# An antibody Fv against a ClpX-type ZB domain protein

A glutamine on one of the target's loops sat at the heart of this site, enclosed by the heavy and light chains of the starting antibody. The target was a ClpX-type ZB domain-containing protein from Planctomycetota. All structures and binding effects described here were computed, and none was measured.

Target: MAPMQRNENGQVVISCDFCGTDWDQVRPMIEGHRGSVICLDCVKQAIADESAPPSQYSCTMCIRDQLPTKLKQWEPSPRPPAANPTAIICHDCLQQASQAFHRDNDVPWSKPQ

Starting Fv: VH: EVQLQESGPSLVKPSQTLSLTCSVTGDSINLGGLSWIRKFPGNKLEYMGYIFAEDLASYHPSLKSRISITRDTSKNQHYLQLSSVTTEDTATYYCANLSKGYWGEGTLVTVSA VL: DIVLTQSPATLSVTPGDSVSLSCRASQSIDNYLHWYQQKSHESPRLLIKYASESMSGIPSRFSGSGSGTDFTLSINSVETEDFGMYFCQQTKSLPLTFGGGTKLEIK

Co-folded model of the target and the binder:
Amino acid sequence: MAPMQRNENGQVVISCDFCGTDWDQVRPMIEGHRGSVICLDCVKQAIADESAPPSQYSCTMCIRDQLPTKLKQWEPSPRPPAANPTAIICHDCLQQASQAFHRDNDVPWSKPQ
Amino acid sequence: EVQLQESGPSLVKPSQTLSLTCSVTGDSINLGGLSWIRKFPGNKLEYMGYIFAEDLASYHPSLKSRISITRDTSKNQHYLQLSSVTTEDTATYYCANLSKGYWGEGTLVTVSA
Amino acid sequence: DIVLTQSPATLSVTPGDSVSLSCRASQSIDNYLHWYQQKSHESPRLLIKYASESMSGIPSRFSGSGSGTDFTLSINSVETEDFGMYFCQQTKSLPLTFGGGTKLEIK
């Protein structure tokens, strides 16, 4: 896995796996497995655009492999050049991230029905 | 709701290692990481570093040679170690989640012979 | 490192006055500027994020403006509970930095 992490002047910068936006520690992001992260803007896009993939896939956030095509997923389209080139989020992880953002009183967003 | 609480000794001798614990209670903190910030006498705030994304730590360059930030996710605890302290390290130490704007109460650490 | 210069260092006002606190960055930080209030014996409280976005529960008399290098926190009709320290913080570049603060005190 190519983590969205880089060294700048002796300091580590973390970026969203799905859009490549640098984390400034203030904008909301959800941590997954193996250092994966997804930001709120990507969660919003994913909810709108998730679909059945053409083949089995691996989820970046939970690291489960060979997920079935009936388990909806999302990847950016078009994929930003700065993003993780293999980032895919499965429906289960997307629901968990959506619920985490929904519970945060300081995040002005509610998960769709 | 999430609460942050710093703990550790209030008095440390020069050349020793300052060790602090931040305990997180309430809902799990999946949004953003945890940062350590200190406030010197005279109200100067200094960002020390953070930990996020599967134990990735990033440190202020001036502290990099003597700082360690770690966590134990099974205990919901984060740890700060600052080695080789001097009287100039006397400060109030805070742990914070900057994404939510939550800071602990802070703990005053005095470094004195 | 990006230096944030706050002015004035101390601002003495009577309750009911309206005031403006300045924060200037040594280089452009876009809108990555946040304002904190810290009263005596309390933790910092985030008031405004991204220059102008008020946090939930912050009184409407607090507002933020600016972008690039020049930022302002405005308090319309200061109340007695508003006295204390105000810090700006930038998150455009590591290391994150804070301004030196403005002390708001009763005249």

Binder residues carry H: or L: for the heavy or light chain, and target residues have no prefix. Numbering is sequential along each chain. Each round was built on the reference, the best design up to that point, and compared with it.

## The Q25 loop and the neighbouring strands

Round 1 combined H:S99A with L:L94I, and predicted affinity fell. The serine, in CDR-H3, had gripped the backbone of Q25, the central glutamine. Alanine kept the backbone-to-backbone hydrogen bond and packed on V26, but lacked the hydroxyl's bond. In CDR-L3, isoleucine still touched Q11 but lost leucine's backbone hydrogen bond to it. Bonds from H:G32 to M29 and H:S58 to V12 also disappeared, so polar losses probably outweighed a few new contacts.

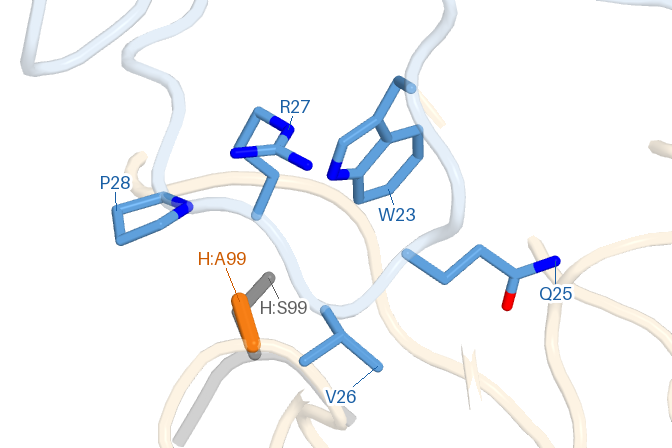
H:S99A beside Q25 and V26, with the old side chain gray, the new one orange and target residues blue. Throughout, dashed lines are the polar contacts of just the one model drawn; the text goes by what most predictions agree on, which may be fewer bonds.

With H:G32Y, H:Y59F and L:Y50F in round 2, predicted affinity was far lower, and no reliable complex emerged. L:Y50, in CDR-L2, had packed on D24 and V26 and hydrogen-bonded to D24 and the R27 backbone, a polar role phenylalanine cannot fill. H:G32 had lain backbone to backbone with M29, where tyrosine might not fit, while H:Y59 had only grazed Q11.

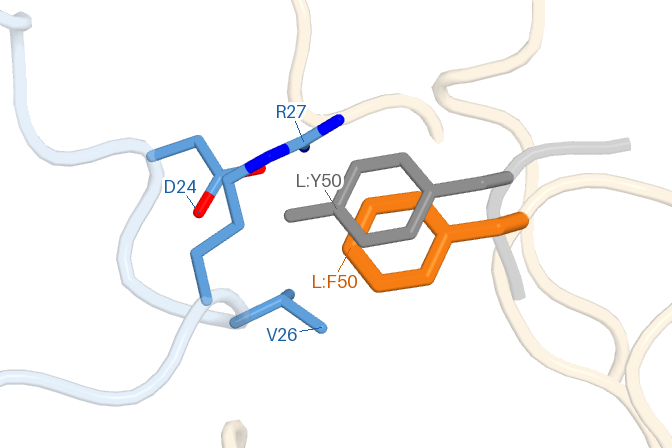
L:Y50F with D24, V26 and R27.

Round 3 tried H:F52T and L:L96G, and predicted affinity dropped steeply. The CDR-H2 phenylalanine had covered I14, W23, E31 and V37, a largely hydrophobic patch, and L:L96 had rested against Q25. The variant could not be placed with confidence, plausibly because both replacements removed packing surface.

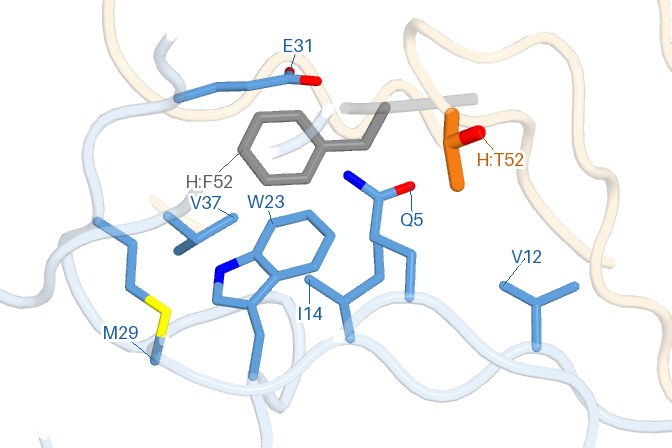
H:F52T facing I14, W23, E31 and V37.

H:G33K, H:S58G and L:Y50N followed in round 4, with much lower predicted affinity. Lysine added bulk and charge where glycine had skimmed W23, and H:S58G removed a hydroxyl that had bonded to the V12 backbone. Asparagine is polar but probably too short to replace the tyrosine. Without a dependable pose, these explanations remained inferences.

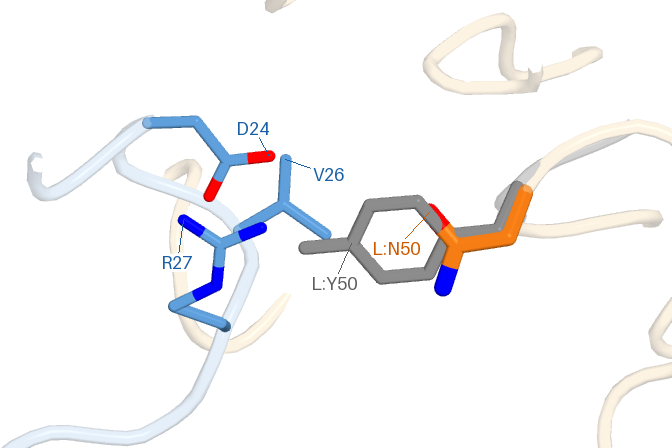
L:Y50N laid onto the reference pose near D24, V26 and R27.

## The light chain and the helical edge

In round 5, L:Y50F, L:L94F and L:P95A sent predicted affinity sharply down, leaving the binding mode unresolved. Besides deleting the tyrosine hydroxyl, this altered the CDR-L3 residues that packed on Q11. Losing the proline may also have loosened that loop.

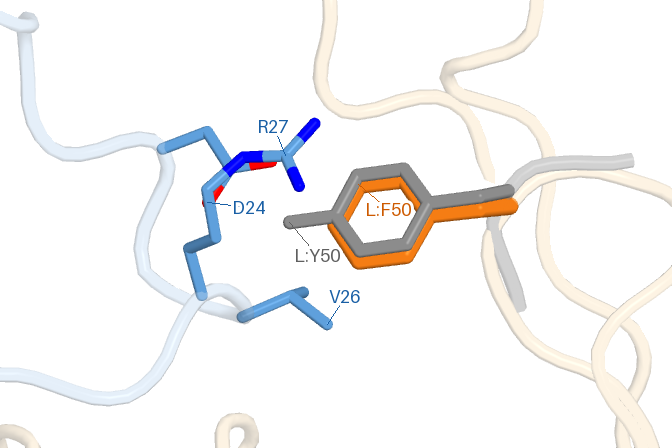
L:Y50F next to D24, V26 and R27.

Round 6 paired H:K100R with L:T91S, and predicted affinity rose. Lysine had merely packed against D104, just past a target helix, whereas arginine kept that contact and added a salt bridge. Its broad guanidinium group suits a carboxylate. Serine preserved threonine's hydrogen bond and packing with D24. The salt bridge was the likelier source of the gain, though neither change was tested alone. This design became the reference.

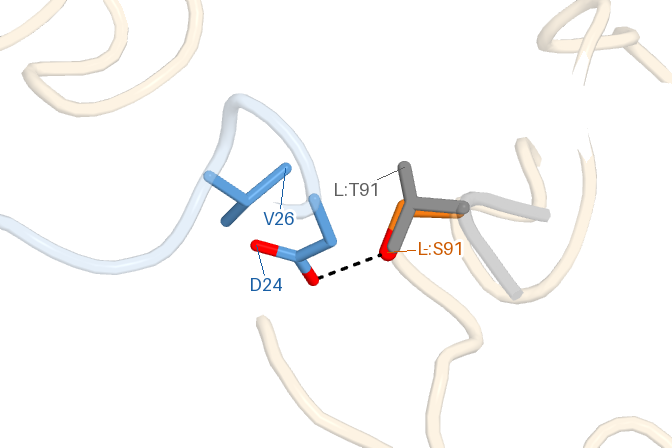
L:T91S alongside D24 and V26.

After H:L98T and L:Y50M in round 7, predicted affinity was far lower and no convincing pose remained. H:L98 had only brushed Q25 and V26 in the reference. The more obvious loss was the tyrosine, since methionine offers neither a flat ring nor a hydroxyl for D24.

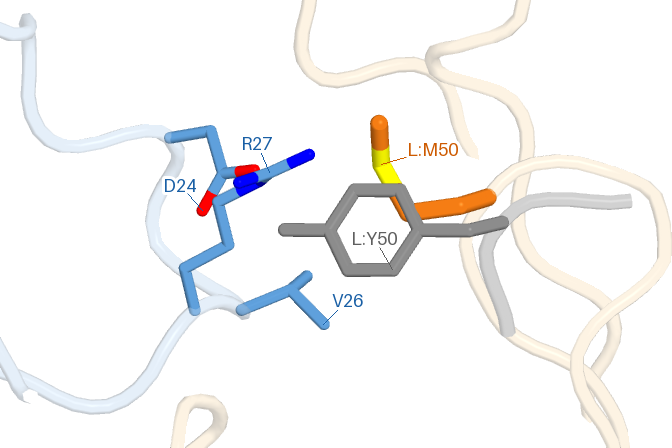
L:Y50M near D24, V26 and R27.

Round 8 brought H:A53S, L:Y50I and L:S56G, and predicted affinity again fell heavily, with no trustworthy placement. H:A53 had packed on G35 and bonded to E31 through its backbone, while L:S56 had lightly touched N105 and D106. Isoleucine could not supply the tyrosine's hydrogen bonds, although the other changes may have contributed.

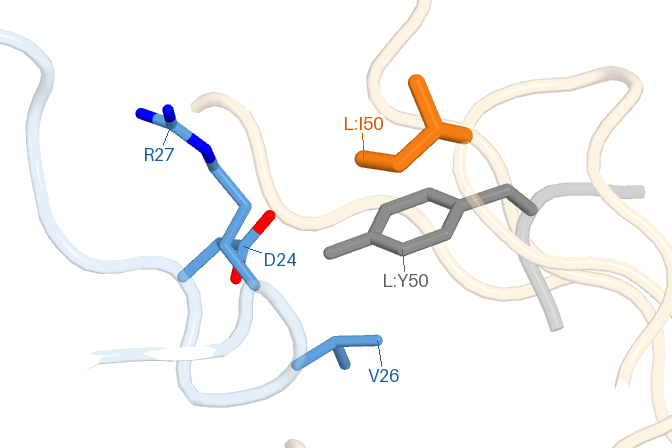
L:Y50I with D24, V26 and R27.

## CDR-H2 and the rim of Q25

Round 9 introduced H:F52L, H:S58R and L:Y50F, for a large fall in predicted affinity. Here the contacts could be followed. Leucine retained I14, W23 and E31 but no longer reached V37. Arginine gave up serine's bond to the V12 backbone and leaned on Q11. Phenylalanine packed on V26 and R27 but lost the hydrogen bonds to D24 and the R27 backbone. H:Y50 also released V12, and new contacts to Q11 and R27 apparently did not compensate.

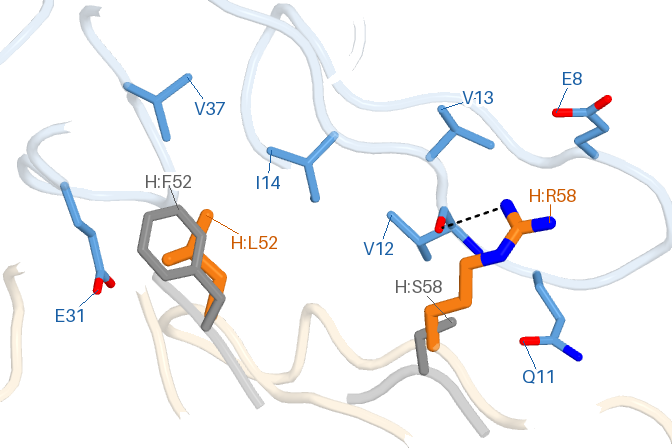
H:F52L and H:S58R among Q11, V12, I14, E31 and V37.

H:L98F and L:L96N, in round 10, left predicted affinity essentially unchanged. Phenylalanine packed on Q25 and V26, which leucine had hardly reached, and asparagine replaced packing on Q25 with a hydrogen bond. Meanwhile H:S35 lost its bond to Q25, so the glutamine seemed to have exchanged partners. Despite added contacts to G35, D106 and R27, the changes were not kept.

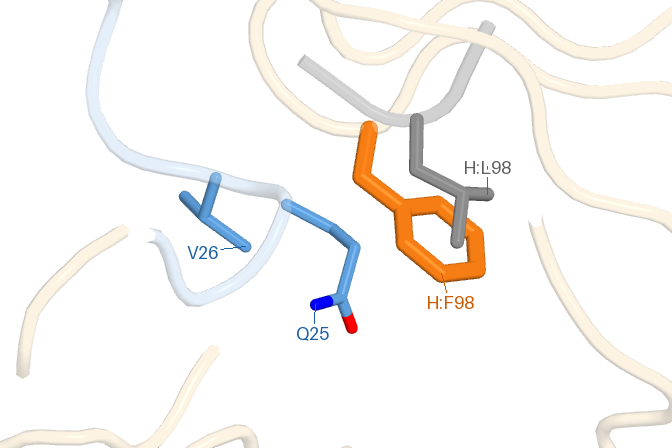
H:L98F beside Q25 and V26.

## CDR-H1 and the strand face

Round 11 tested H:L31F with L:Y50R, and predicted affinity was much lower. The leucine had nestled against I30, F101 and D104, where a rigid ring might be cramped. Arginine could in principle pair with D24, but would also bring positive charge near R27. The complex was too uncertain to show which mattered.

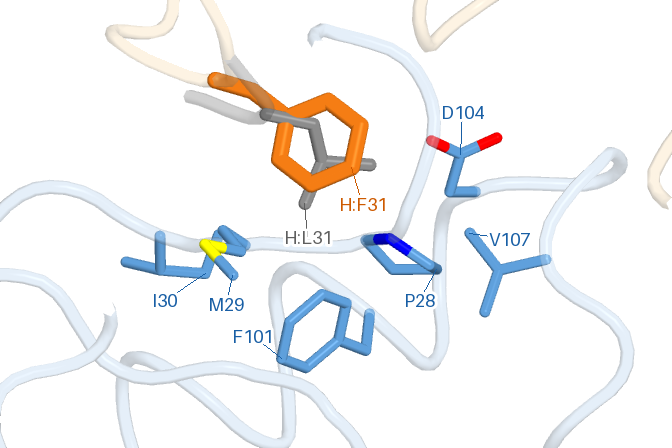
H:L31F near I30, F101 and D104.

With H:Y50H, H:E54D and L:E53Q in round 12, predicted affinity was higher. Histidine kept tyrosine's packing on Q25 but relinquished I14, W23 and the V12 backbone bond. The shorter acid left H33 and R34 of the target to hydrogen-bond with Q5 and pack on G35. The new glutamine just reached D106 and P108, where glutamate had made no steady contact, and removing its charge may have eased repulsion from D106.

The heavy chain also seemed to resettle. H:G33 gained a backbone bond to E31, H:F52 reached V12 and H:N30 met A100, while H:L31 left I30 and F101 and H:G32 released M29. With such mixed trades, no single change could be credited. All three were carried into the new reference.

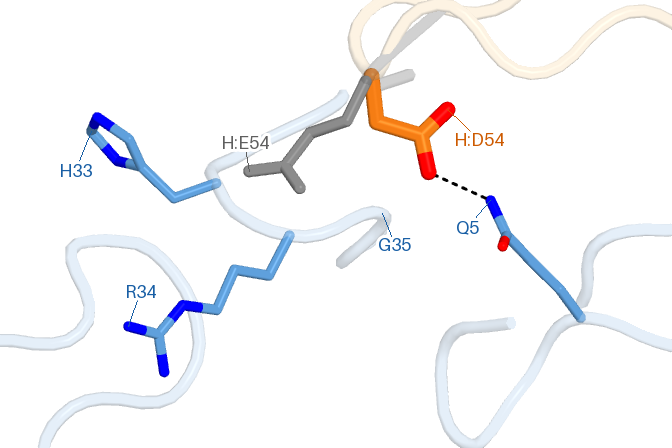
H:E54D with the target's Q5, H33, R34 and G35.

Round 13 made H:G32A, H:L56A and H:R100W, and predicted affinity plunged, with no credible pose. Tryptophan could not maintain the D104 salt bridge, and alanine trimmed away the leucine that had packed on M1 and V12. H:G32 had made only glancing contact with E31, but its flexibility may have helped shape CDR-H1.

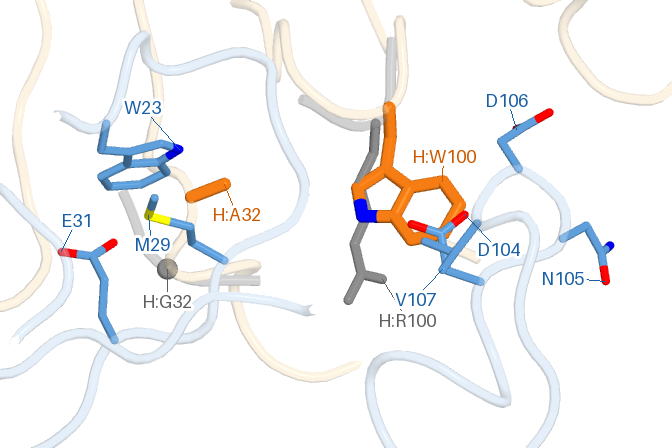
H:R100W and H:G32A laid onto the reference pose near M29, E31 and D104.

For H:G33K and H:L56F in round 14, predicted affinity was far lower and the docking uncertain. The glycine's backbone bond to E31 implied a close approach that a lysine side chain might obstruct. Phenylalanine kept H:L56's hydrophobic character but may have been the wrong shape for M1 and V12.

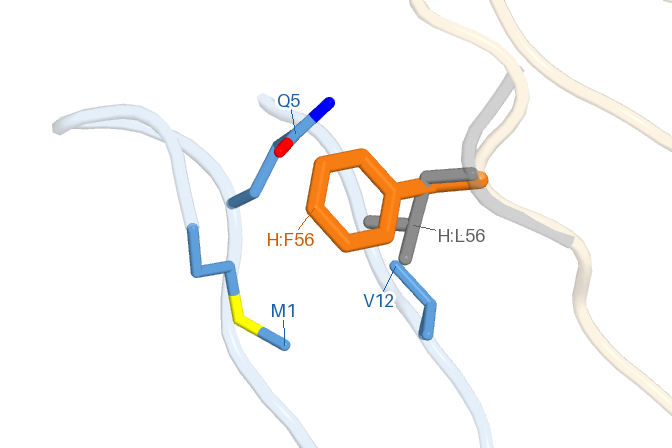
H:L56F laid onto the reference pose by M1, Q5 and V12.

## Between V12 and the Q25 loop

Round 15 combined H:L56G, H:S99N and L:Y50F, and predicted affinity fell a long way. Glycine removed the side chain covering M1 and V12, asparagine added bulk where serine had lain against Q25 and V26, and the light chain lost its hydroxyl for D24. No pose was firm enough to separate these effects.

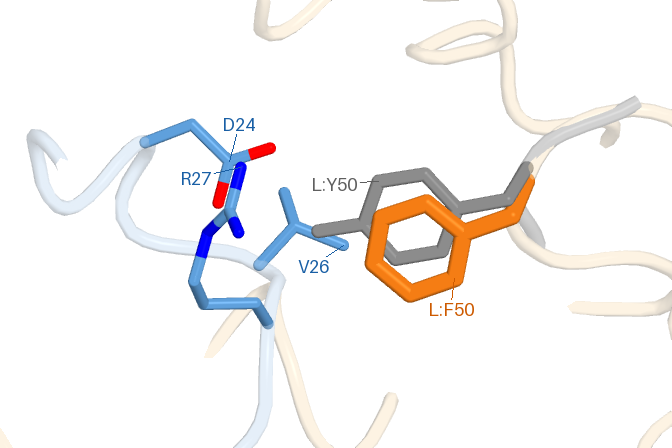
L:Y50F laid onto the reference pose at D24, V26 and R27.

In round 16, H:H50Y and H:S58Y gave lower predicted affinity. The restored tyrosine recovered I14, W23 and the V12 backbone bond, while H:Y58 abandoned serine's hold on V12 for packing on Q11. H:L31 regained I30 and F101, but the H:G33 bond to E31 and the contacts of H:N30 with A100 and H:F52 with V12 vanished. That reversal suggested the residue at H:50 influenced how the heavy chain sat, although H:S58Y could equally explain the fall.

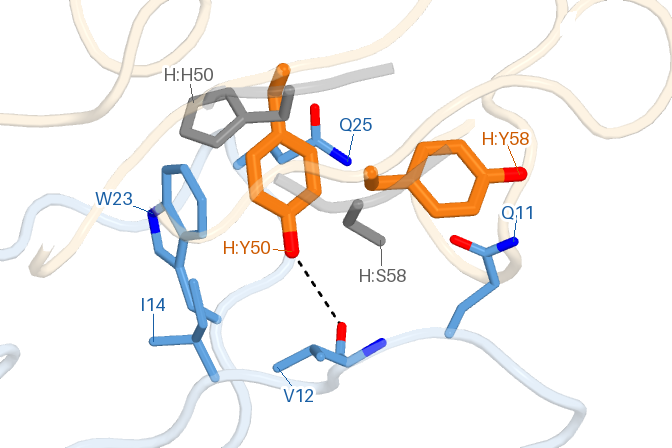
H:H50Y and H:S58Y with Q11, V12, I14, W23 and Q25.

## The whole interface

The best design came from round 12 and carried H:Y50H, H:E54D, H:K100R, L:E53Q and L:T91S. Its predicted affinity was far higher than at the start, and its interface was modelled with moderate confidence.

Final Fv: VH: EVQLQESGPSLVKPSQTLSLTCSVTGDSINLGGLSWIRKFPGNKLEYMGHIFADDLASYHPSLKSRISITRDTSKNQHYLQLSSVTTEDTATYYCANLSRGYWGEGTLVTVSA VL: DIVLTQSPATLSVTPGDSVSLSCRASQSIDNYLHWYQQKSHESPRLLIKYASQSMSGIPSRFSGSGSGTDFTLSINSVETEDFGMYFCQQSKSLPLTFGGGTKLEIK

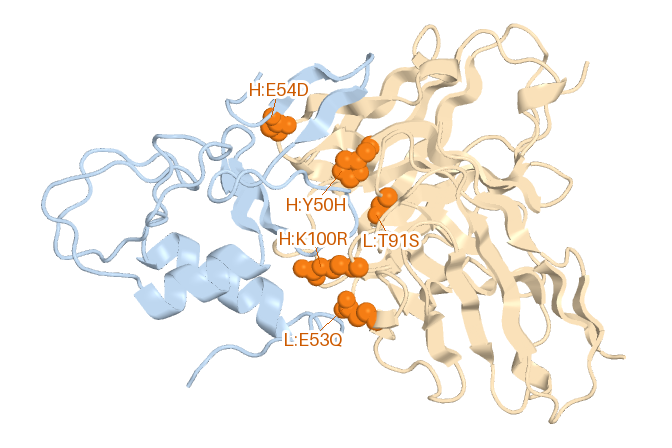
The final complex, with the target pale blue, the binder pale orange and side chains that differ from the start as orange spheres.

The predictions favored a polar grip on the loop from D24 to R27, with tyrosine at L:50, serine at L:91 and H:99, and H:Y47 bonding to Q25. Along the strands they favored phenylalanine at H:52 over V12, I14 and W23, leucine at H:56, and serine at H:58 for the V12 backbone. Arginine at H:100 suited D104, and histidine at H:50, aspartate at H:54 and glutamine at L:53 were favored as a set.

The changes to avoid were replacing L:Y50, even with phenylalanine, shrinking H:F52, altering H:L56 or H:S58, and adding side chains to H:G32 or H:G33. Each accompanied lower predicted affinity whenever it was tried, though always alongside other changes.